The target is a DUF211 domain-containing protein from unclassified Candidatus Bathyarchaeota.

Target sequence: MVKKGIRHIVLDVLKPHQPGLPEFAEYICELKEVNRADVSLIEMDERTDSLKVVIDGNSVNFENLKEHISKIGAVIHSVDQVIVEEYPSRQQ

Starting nanobody, numbered sequentially along the chain: QVQLQESGGGLVQAGGSLRLSCAASGQTSSIKAMGWFRQAPGKEREFVALIFLERGSTYYADSVQGRFTISRDNAETTVYLQMNSLKPEDTAVYYCAAEDDDDNYPSGVFNYWGQGTQVTVSS

Backbone model:
Amino acid sequence: MVKKGIRHIVLDVLKPHQPGLPEFAEYICELKEVNRADVSLIEMDERTDSLKVVIDGNSVNFENLKEHISKIGAVIHSVDQVIVEEYPSRQQ
Amino acid sequence: QVQLQESGGGLVQAGGSLRLSCAASGQTSSIKAMGWFRQAPGKEREFVALIFLERGSTYYADSVQGRFTISRDNAETTVYLQMNSLKPEDTAVYYCAAEDDDDNYPSGVFNYWGQGTQVTVSS
Repeated sequence: MVKKGIRHIVLDVLKPHQPGLPEFAEYICELKEVNRADVSLIEMDERTDSLKVVIDGNSVNFENLKEHISKIGAVIHSVDQVIVEEYPSRQQ
Repeated sequence: QVQLQESGGGLVQAGGSLRLSCAASGQTSSIKAMGWFRQAPGKEREFVALIFLERGSTYYADSVQGRFTISRDNAETTVYLQMNSLKPEDTAVYYCAAEDDDDNYPSGVFNYWGQGTQVTVSS
């Protein structure tokens, strides 16, 4: 059976100053479908950090990602790029 | 099913400490994360602290960083919130929440919530 899913997604994220960038990147990787999170600070104001977040994973579910990010008070401002791949299921 | 039971709330003077407990019971083997949220009257529920059980990773809100510590008991699925240097602004109902990593449940959401325990900090 062939599976399709998000392999790569680029987000514009607004988050509170805490958790900091290293902790936020680790937090994103708490999702089991995420293999890599690349988080860059773009702009910082009095209350929030504006971030570019690049995520690589296997069949990333966008709603799960959105909910996960929202748990700690961060907001997805925009989805700037998405790459979907089709690949065969592992044997069963 | 999982049930969450909070305990340890109460009245404390500013500068004091409390320790909250949240015991999970039922089918707890697939619980991925547990955490604490709080809600003051007339305000939205806000994130306080979160622990991922496998790695022990912890995350805290700005407002409690450095004052609160989340931890867990490995023998039972129980998490604790040690609350030090309490301020009147910390007054709220504190809710325990848990995220299940079962394939039948959406990832990234809290599936279970406790009833809440009141924490009141007086000046």

All structures here are computed, so every effect on binding is a prediction rather than a measurement.

Does a nanobody carrying Glu99Pro bind better or worse than the starting design? Worse; predicted binding drops sharply. Glu99, in the binder's CDR3 loop, forms a salt bridge with target Lys71, and with proline there the model finds no reliable placement for the binder. Proline both removes the charge and restricts the backbone, so either could be responsible. The starting sequence remains the working design.

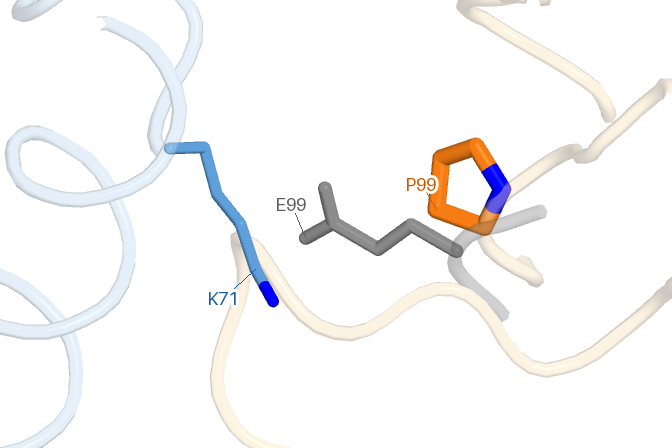
Glu99Pro beside target Lys71, with the old side chain in gray, the new one in orange and the target in blue. Throughout, dashed lines are the polar contacts of just the one model drawn; only those that persist from model to model count as bonds in the text.

Would binding be better or worse after Phe52Tyr? Better, by prediction. In CDR2, the old and new rings both rest against target Tyr27 and Glu30. The added hydroxyl may suit these partly polar surroundings, though no new hydrogen bond appears to account for the gain. Tyr52 joins the working design.

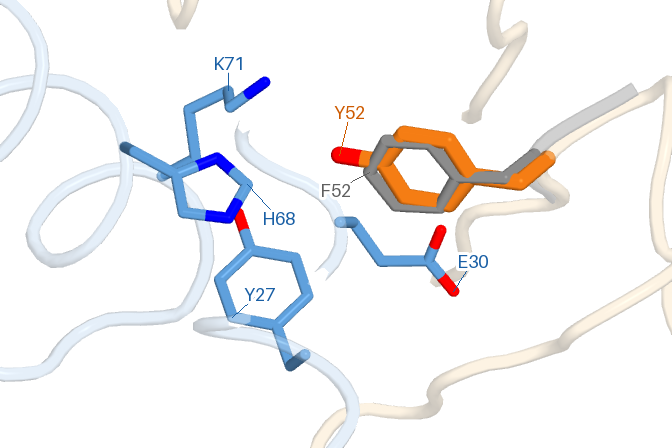
Phe52Tyr among target Tyr27, Glu30, His68 and Lys71.

If Tyr59Trp were adopted, would it be worth keeping? No, modelled binding declines steeply. Tyr59 in CDR2 lies against target Tyr27 and Glu30 and hydrogen-bonds to the latter. The tryptophan candidate yields no trustworthy complex, perhaps because its larger ring lacks the hydroxyl and cannot reproduce that fit.

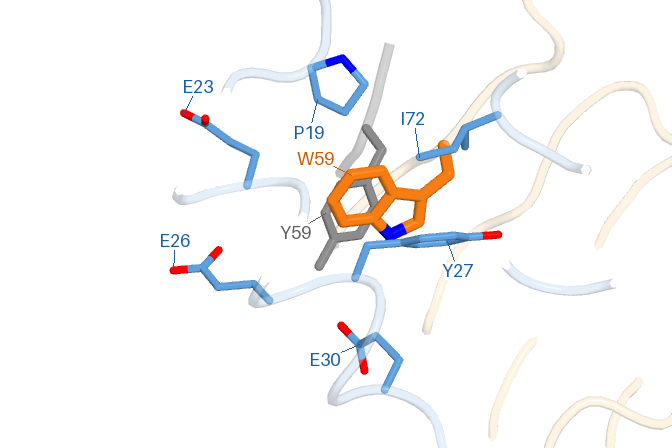
Tyr59Trp with nearby target residues, including Glu23, Tyr27 and Glu30.

Is the Asn104Tyr candidate at least as good as the working design? No, it is predicted to fall short. Neither side chain at this CDR3 position touches the target consistently. Elsewhere, binder Asp62 gains contact with target Pro16 and a hydrogen bond to the backbone of target Gln18, while binder Leu50 leaves target Tyr27. The cost seems indirect, and new contacts alone do not guarantee improvement.

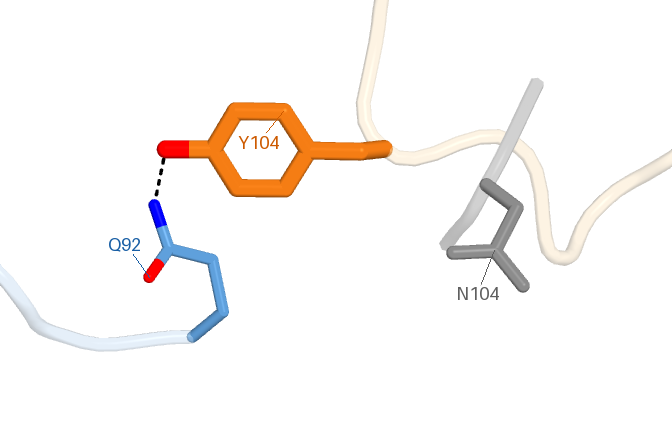
Asn104Tyr and target Gln92, with the old binder superimposed on the new pose.

Does Ser57Tyr make a better binder than the working design? No, a much poorer one is expected. The small Ser57 of CDR2 hydrogen-bonds to target Glu30, whereas tyrosine leans on target Glu26 and the binder shifts. Binder Arg55 loses its salt bridge to Glu30, binder Tyr59 its hydrogen bond to the same residue, and binder Leu50 its contact with target Tyr27. Binder Ser107 picks up target Leu31 and the backbone of target Lys32, apparently too little to offset the disrupted network.

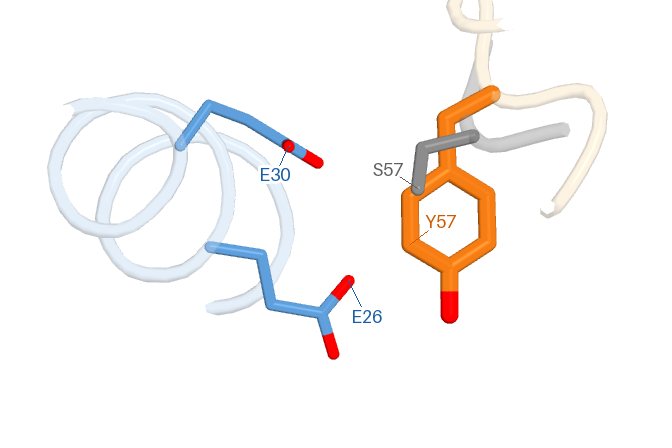
Ser57Tyr next to target Glu26 and Glu30.

Would ordering Asn111His get you a stronger or a weaker binder? Stronger; computed binding improves. This CDR3 residue has no lasting contact with the target before or after, but binder Ser107 gains a hydrogen bond to target Glu33. Histidine may therefore help by influencing how the loop sits. His111 is carried forward with Tyr52.

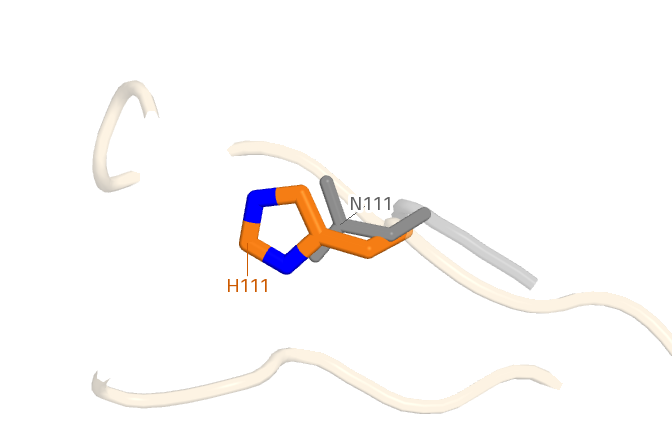
Asn111His, with no target residue close enough to be drawn.

Would the binder do better or worse after Tyr52Phe? Worse, the model suggests. The restored phenylalanine still meets target Tyr27 and Glu30, so the contacts do not explain the difference. The reversal does show that the preference for the hydroxyl holds with His111 present, and Tyr52 stays.

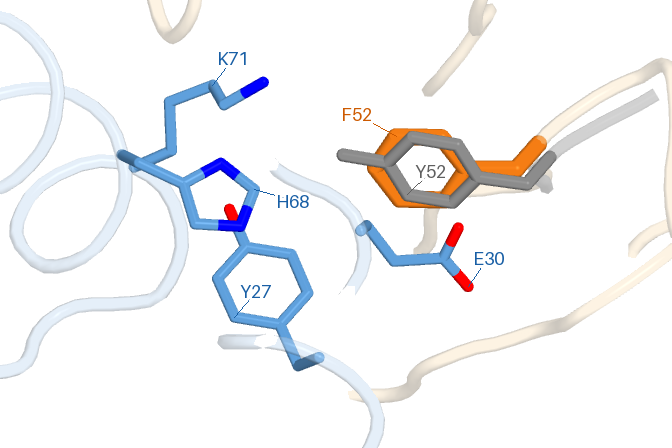
Tyr52Phe among target Tyr27, Glu30, His68 and Lys71.

Would Tyr59Asn be a change worth keeping? No, predicted binding falls a long way. In the working design, Tyr59 lies across target Glu23, Tyr27 and Glu30, with hydrogen bonds to Glu30 and the backbone of Tyr27. With asparagine, the binder has no convincing position on the target. A short polar side chain probably supplies neither the reach nor the broad surface of tyrosine.

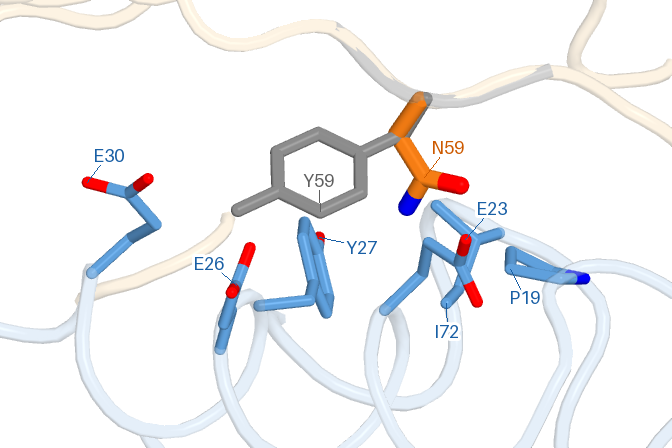
Tyr59Asn superimposed on the earlier design's pose, near target Glu23, Tyr27 and Glu30.

If the bar is the working design, does Phe110Leu clear it? Yes, and it is predicted to surpass it. Both side chains at this CDR3 position sit against target Lys71, whose long hydrocarbon stem offers a nonpolar surface. Leucine may fit there more comfortably, but the contacts give no clear reason, and binder Ser107 even loses a hydrogen bond to target Asn64. Leu110 enters the working design.

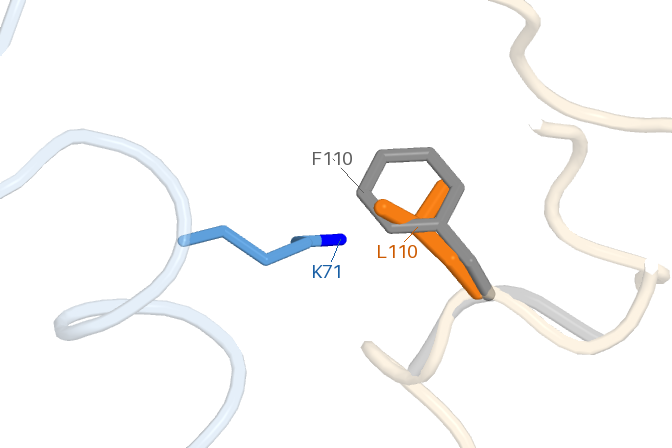
Phe110Leu against target Lys71.

Is the Gly108Phe version a better binder than the working design? No, it is modelled as far poorer. Gly108 in CDR3 hydrogen-bonds to target Lys71 through its backbone. Phenylalanine touches that lysine but gives up the bond, and binder Ser107 loses its bond to target Glu33. A side chain here plausibly keeps the loop from settling as it does with glycine.

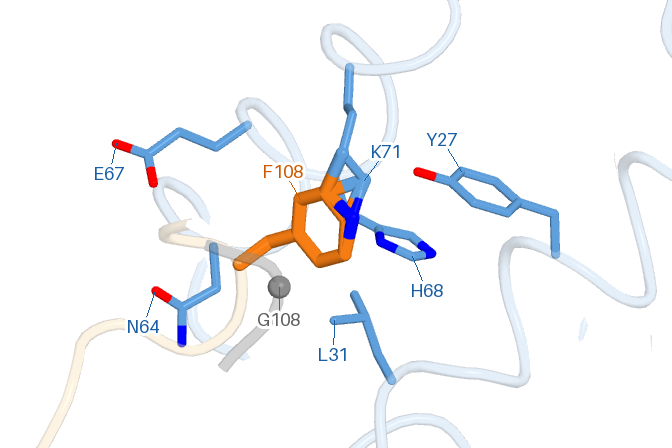
Gly108Phe with surrounding target residues, including Leu31, His68 and Lys71.

Does the Ser107Glu candidate bind better or worse than the working design? Neither; the prediction is about the same. In CDR3, serine's hydrogen bond to target Glu33 gives way to contact with target Leu31 and Lys32 and a bond to the latter's backbone. Binder Tyr52 also gains a hydrogen bond to target Lys71. However, the new carboxylate lies near the negative Glu33, and repulsion may cancel these gains. Ser107 stays.

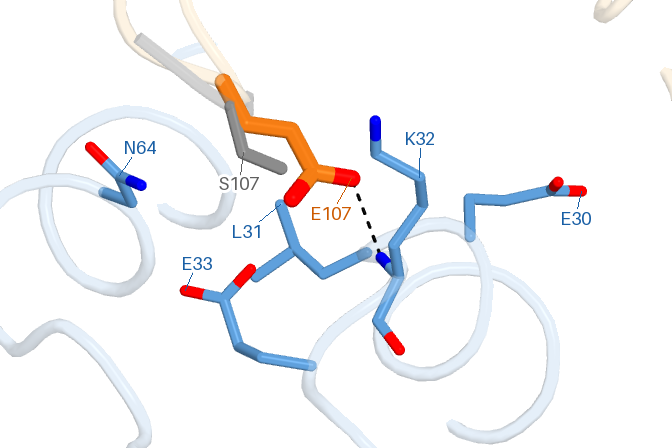
Ser107Glu beside target Leu31, Lys32 and Glu33.

Would binding rise or fall after Ser107Arg? Neither, it is expected to be similar. Arginine trades the bond to target Glu33 for contact with target Lys32 and Asn64, bringing its positive charge near that lysine. Binder Tyr52 again bonds to target Lys71. Gains and penalties seem to balance for either charge, and the working design is unchanged.

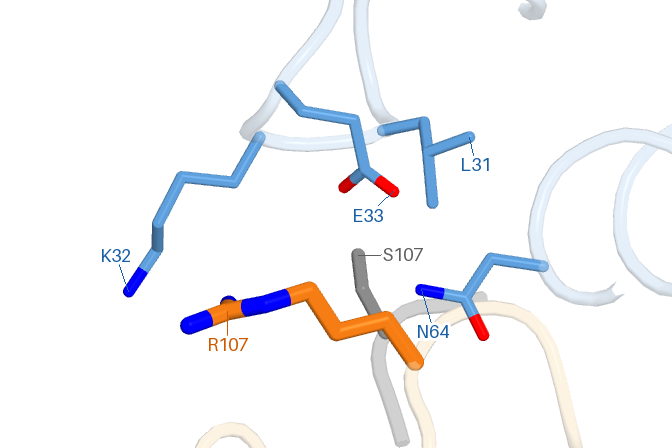
Ser107Arg beside target Lys32, Glu33 and Asn64.

If Gly108Asp were introduced, would it earn its place? No, computed binding declines severely. An acid near target Lys71 might look attractive, but aspartate meets target Leu31 and His68 instead, and the backbone bond to the lysine disappears. Binder Ser107 loses its bond to target Glu33, and binder Val109 parts from target Glu67. Even a modest side chain appears to unsettle this stretch.

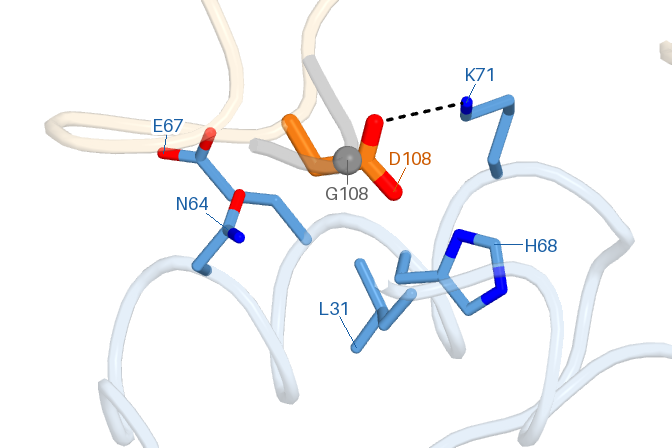
Gly108Asp among target Leu31, Glu67, His68 and Lys71.

Does Ser107Trp at least match the working design? No, it falls short in the model. Tryptophan rests on target Lys32 and forfeits serine's hydrogen bond to target Glu33. Unlike glutamate and arginine, it brings no bond between binder Tyr52 and target Lys71, so the loss may simply go uncompensated.

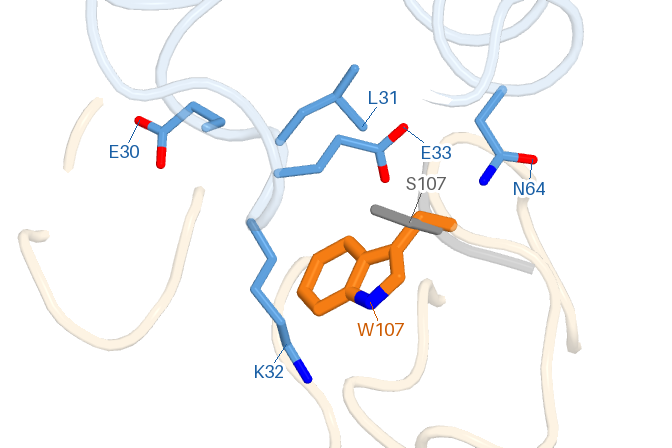
Ser107Trp near target Leu31, Lys32 and Glu33.

Does Gly108Leu give a better binder than the working design? No, the prediction is for a far weaker one. Leucine only grazes target Glu67, while the backbone bond to target Lys71 and the bond from binder Ser107 to target Glu33 both vanish. Aromatic, acidic and aliphatic replacements share these losses, which suggests a need for glycine's small size or backbone freedom.

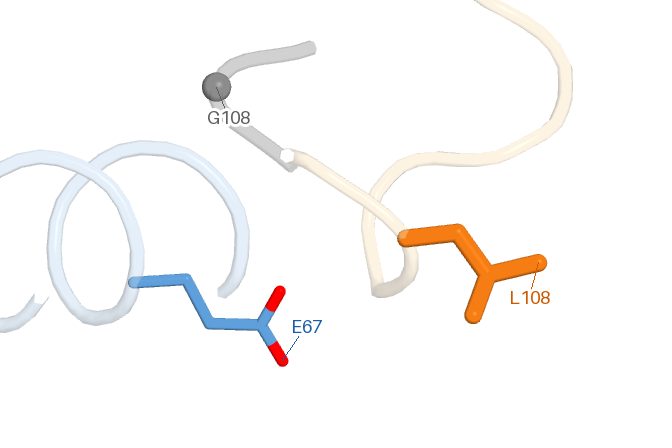
Gly108Leu and target Glu67, with the old binder superimposed on the new pose.

With Leu110 and His111 now present, does Tyr59Trp bind better or worse than the working design? Worse; modelled binding drops heavily. This time the complex can be inspected, and tryptophan spreads over target Pro19, Glu23, Tyr27 and Ile72. It lacks tyrosine's hydrogen bonds to target Glu30 and the Tyr27 backbone. Binder Ser57 also loses its bond to Glu30, and binder Asp62 leaves target Gln18. Broad packing seems a poor substitute for well-placed polar bonds.

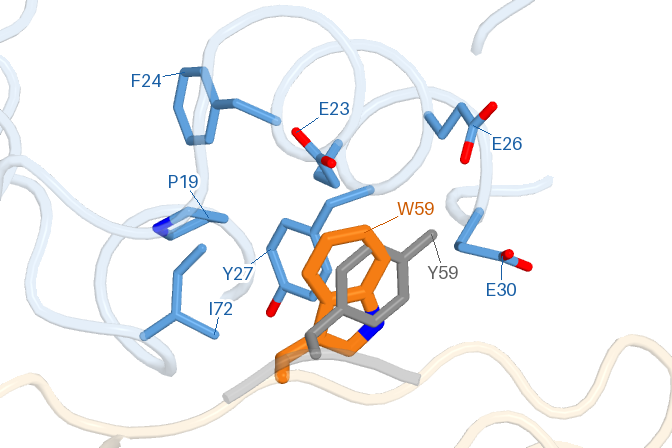
Tyr59Trp among target Pro19, Glu23, Tyr27, Glu30 and Ile72.

Would the binder fare better or worse after Ser107Met? Neither, predicted binding is similar. The flexible, uncharged methionine lies along target Lys32, Glu33 and Asn64, and binder Tyr52 gains its bond to target Lys71. Together these may just repay the lost hydrogen bond to Glu33. The working design keeps serine.

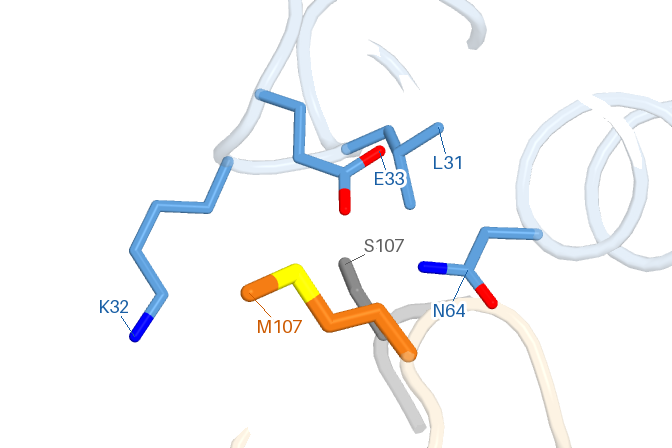
Ser107Met alongside target Lys32, Glu33 and Asn64.

Would Glu99Ala be worth adopting for binding purposes? No, a large decline is predicted. Alanine cannot form the salt bridge to target Lys71, and no dependable bound arrangement emerges. Since alanine lacks proline's backbone constraints yet also fares badly, the missing carboxylate is the likeliest common cause.

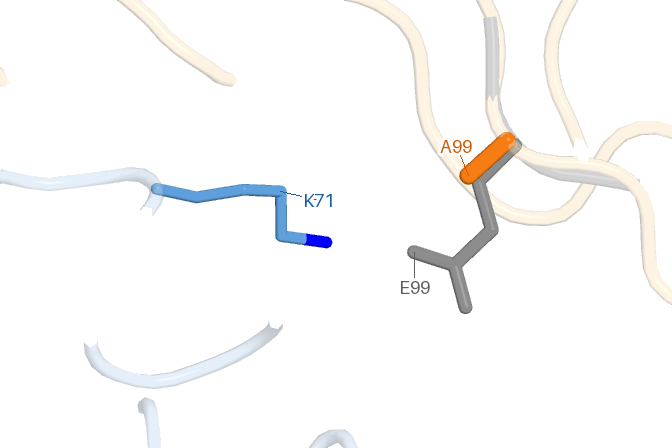
Glu99Ala superimposed on the earlier design's pose, beside target Lys71.

Does Gly108Tyr meet the standard of the working design? No, it is computed to fall far below it. Tyrosine contacts target Leu31 and Asn64, but the backbone bond to target Lys71 is gone, as is the bond between binder Ser107 and target Glu33. As with the other replacements for this glycine, side-chain contact apparently cannot make up for those bonds.

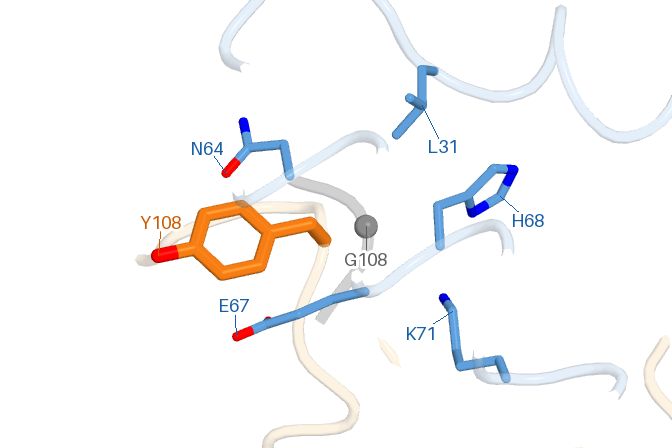
Gly108Tyr among target Leu31, Asn64 and Lys71.

The best design overall carries Phe52Tyr/Phe110Leu/Asn111His. It is predicted to bind far better than the starting nanobody, and its interface is modelled with confidence.

Final sequence: QVQLQESGGGLVQAGGSLRLSCAASGQTSSIKAMGWFRQAPGKEREFVALIYLERGSTYYADSVQGRFTISRDNAETTVYLQMNSLKPEDTAVYYCAAEDDDDNYPSGVLHYWGQGTQVTVSS

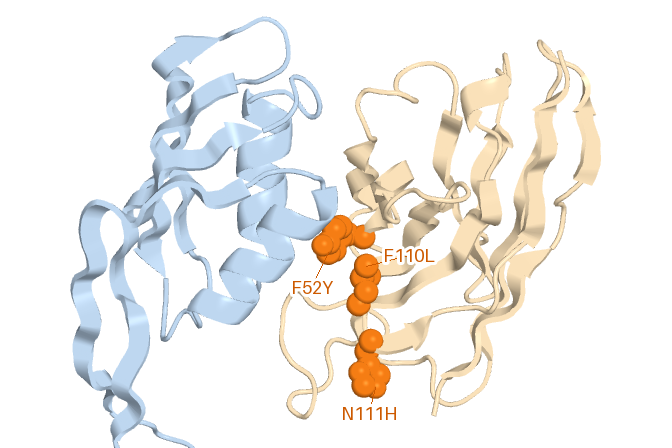
The final complex, with the target in pale blue, the binder in pale orange and the Phe52Tyr/Phe110Leu/Asn111His side chains as orange spheres.

The predictions favor a binder built around target Glu30 and Lys71. Glu30 takes a salt bridge from binder Arg55, hydrogen bonds from binder Ser57 and Tyr59, and a bond to its backbone from binder Lys32. Tyrosine is preferred at binder positions 52 and 59, where the rings also cover target Tyr27. Lys71 is best served by an acid at binder position 99, glycine at 108 and leucine rather than phenylalanine at 110.

Around this core, binder Asp101 and Asp103 pair with target Lys32, while binder Phe47 and Val109 meet target Ile72 and Glu67 respectively, though none of these was varied. Binder His111 appears to help indirectly, and position 107 accepts serine, glutamate, arginine or methionine about equally. In the binder, the predictions argue against tryptophan at 107 and tyrosine at 104, and most strongly against a bulky ring at 57, replacing Tyr59, removing the charge at 99 or adding a side chain at 108.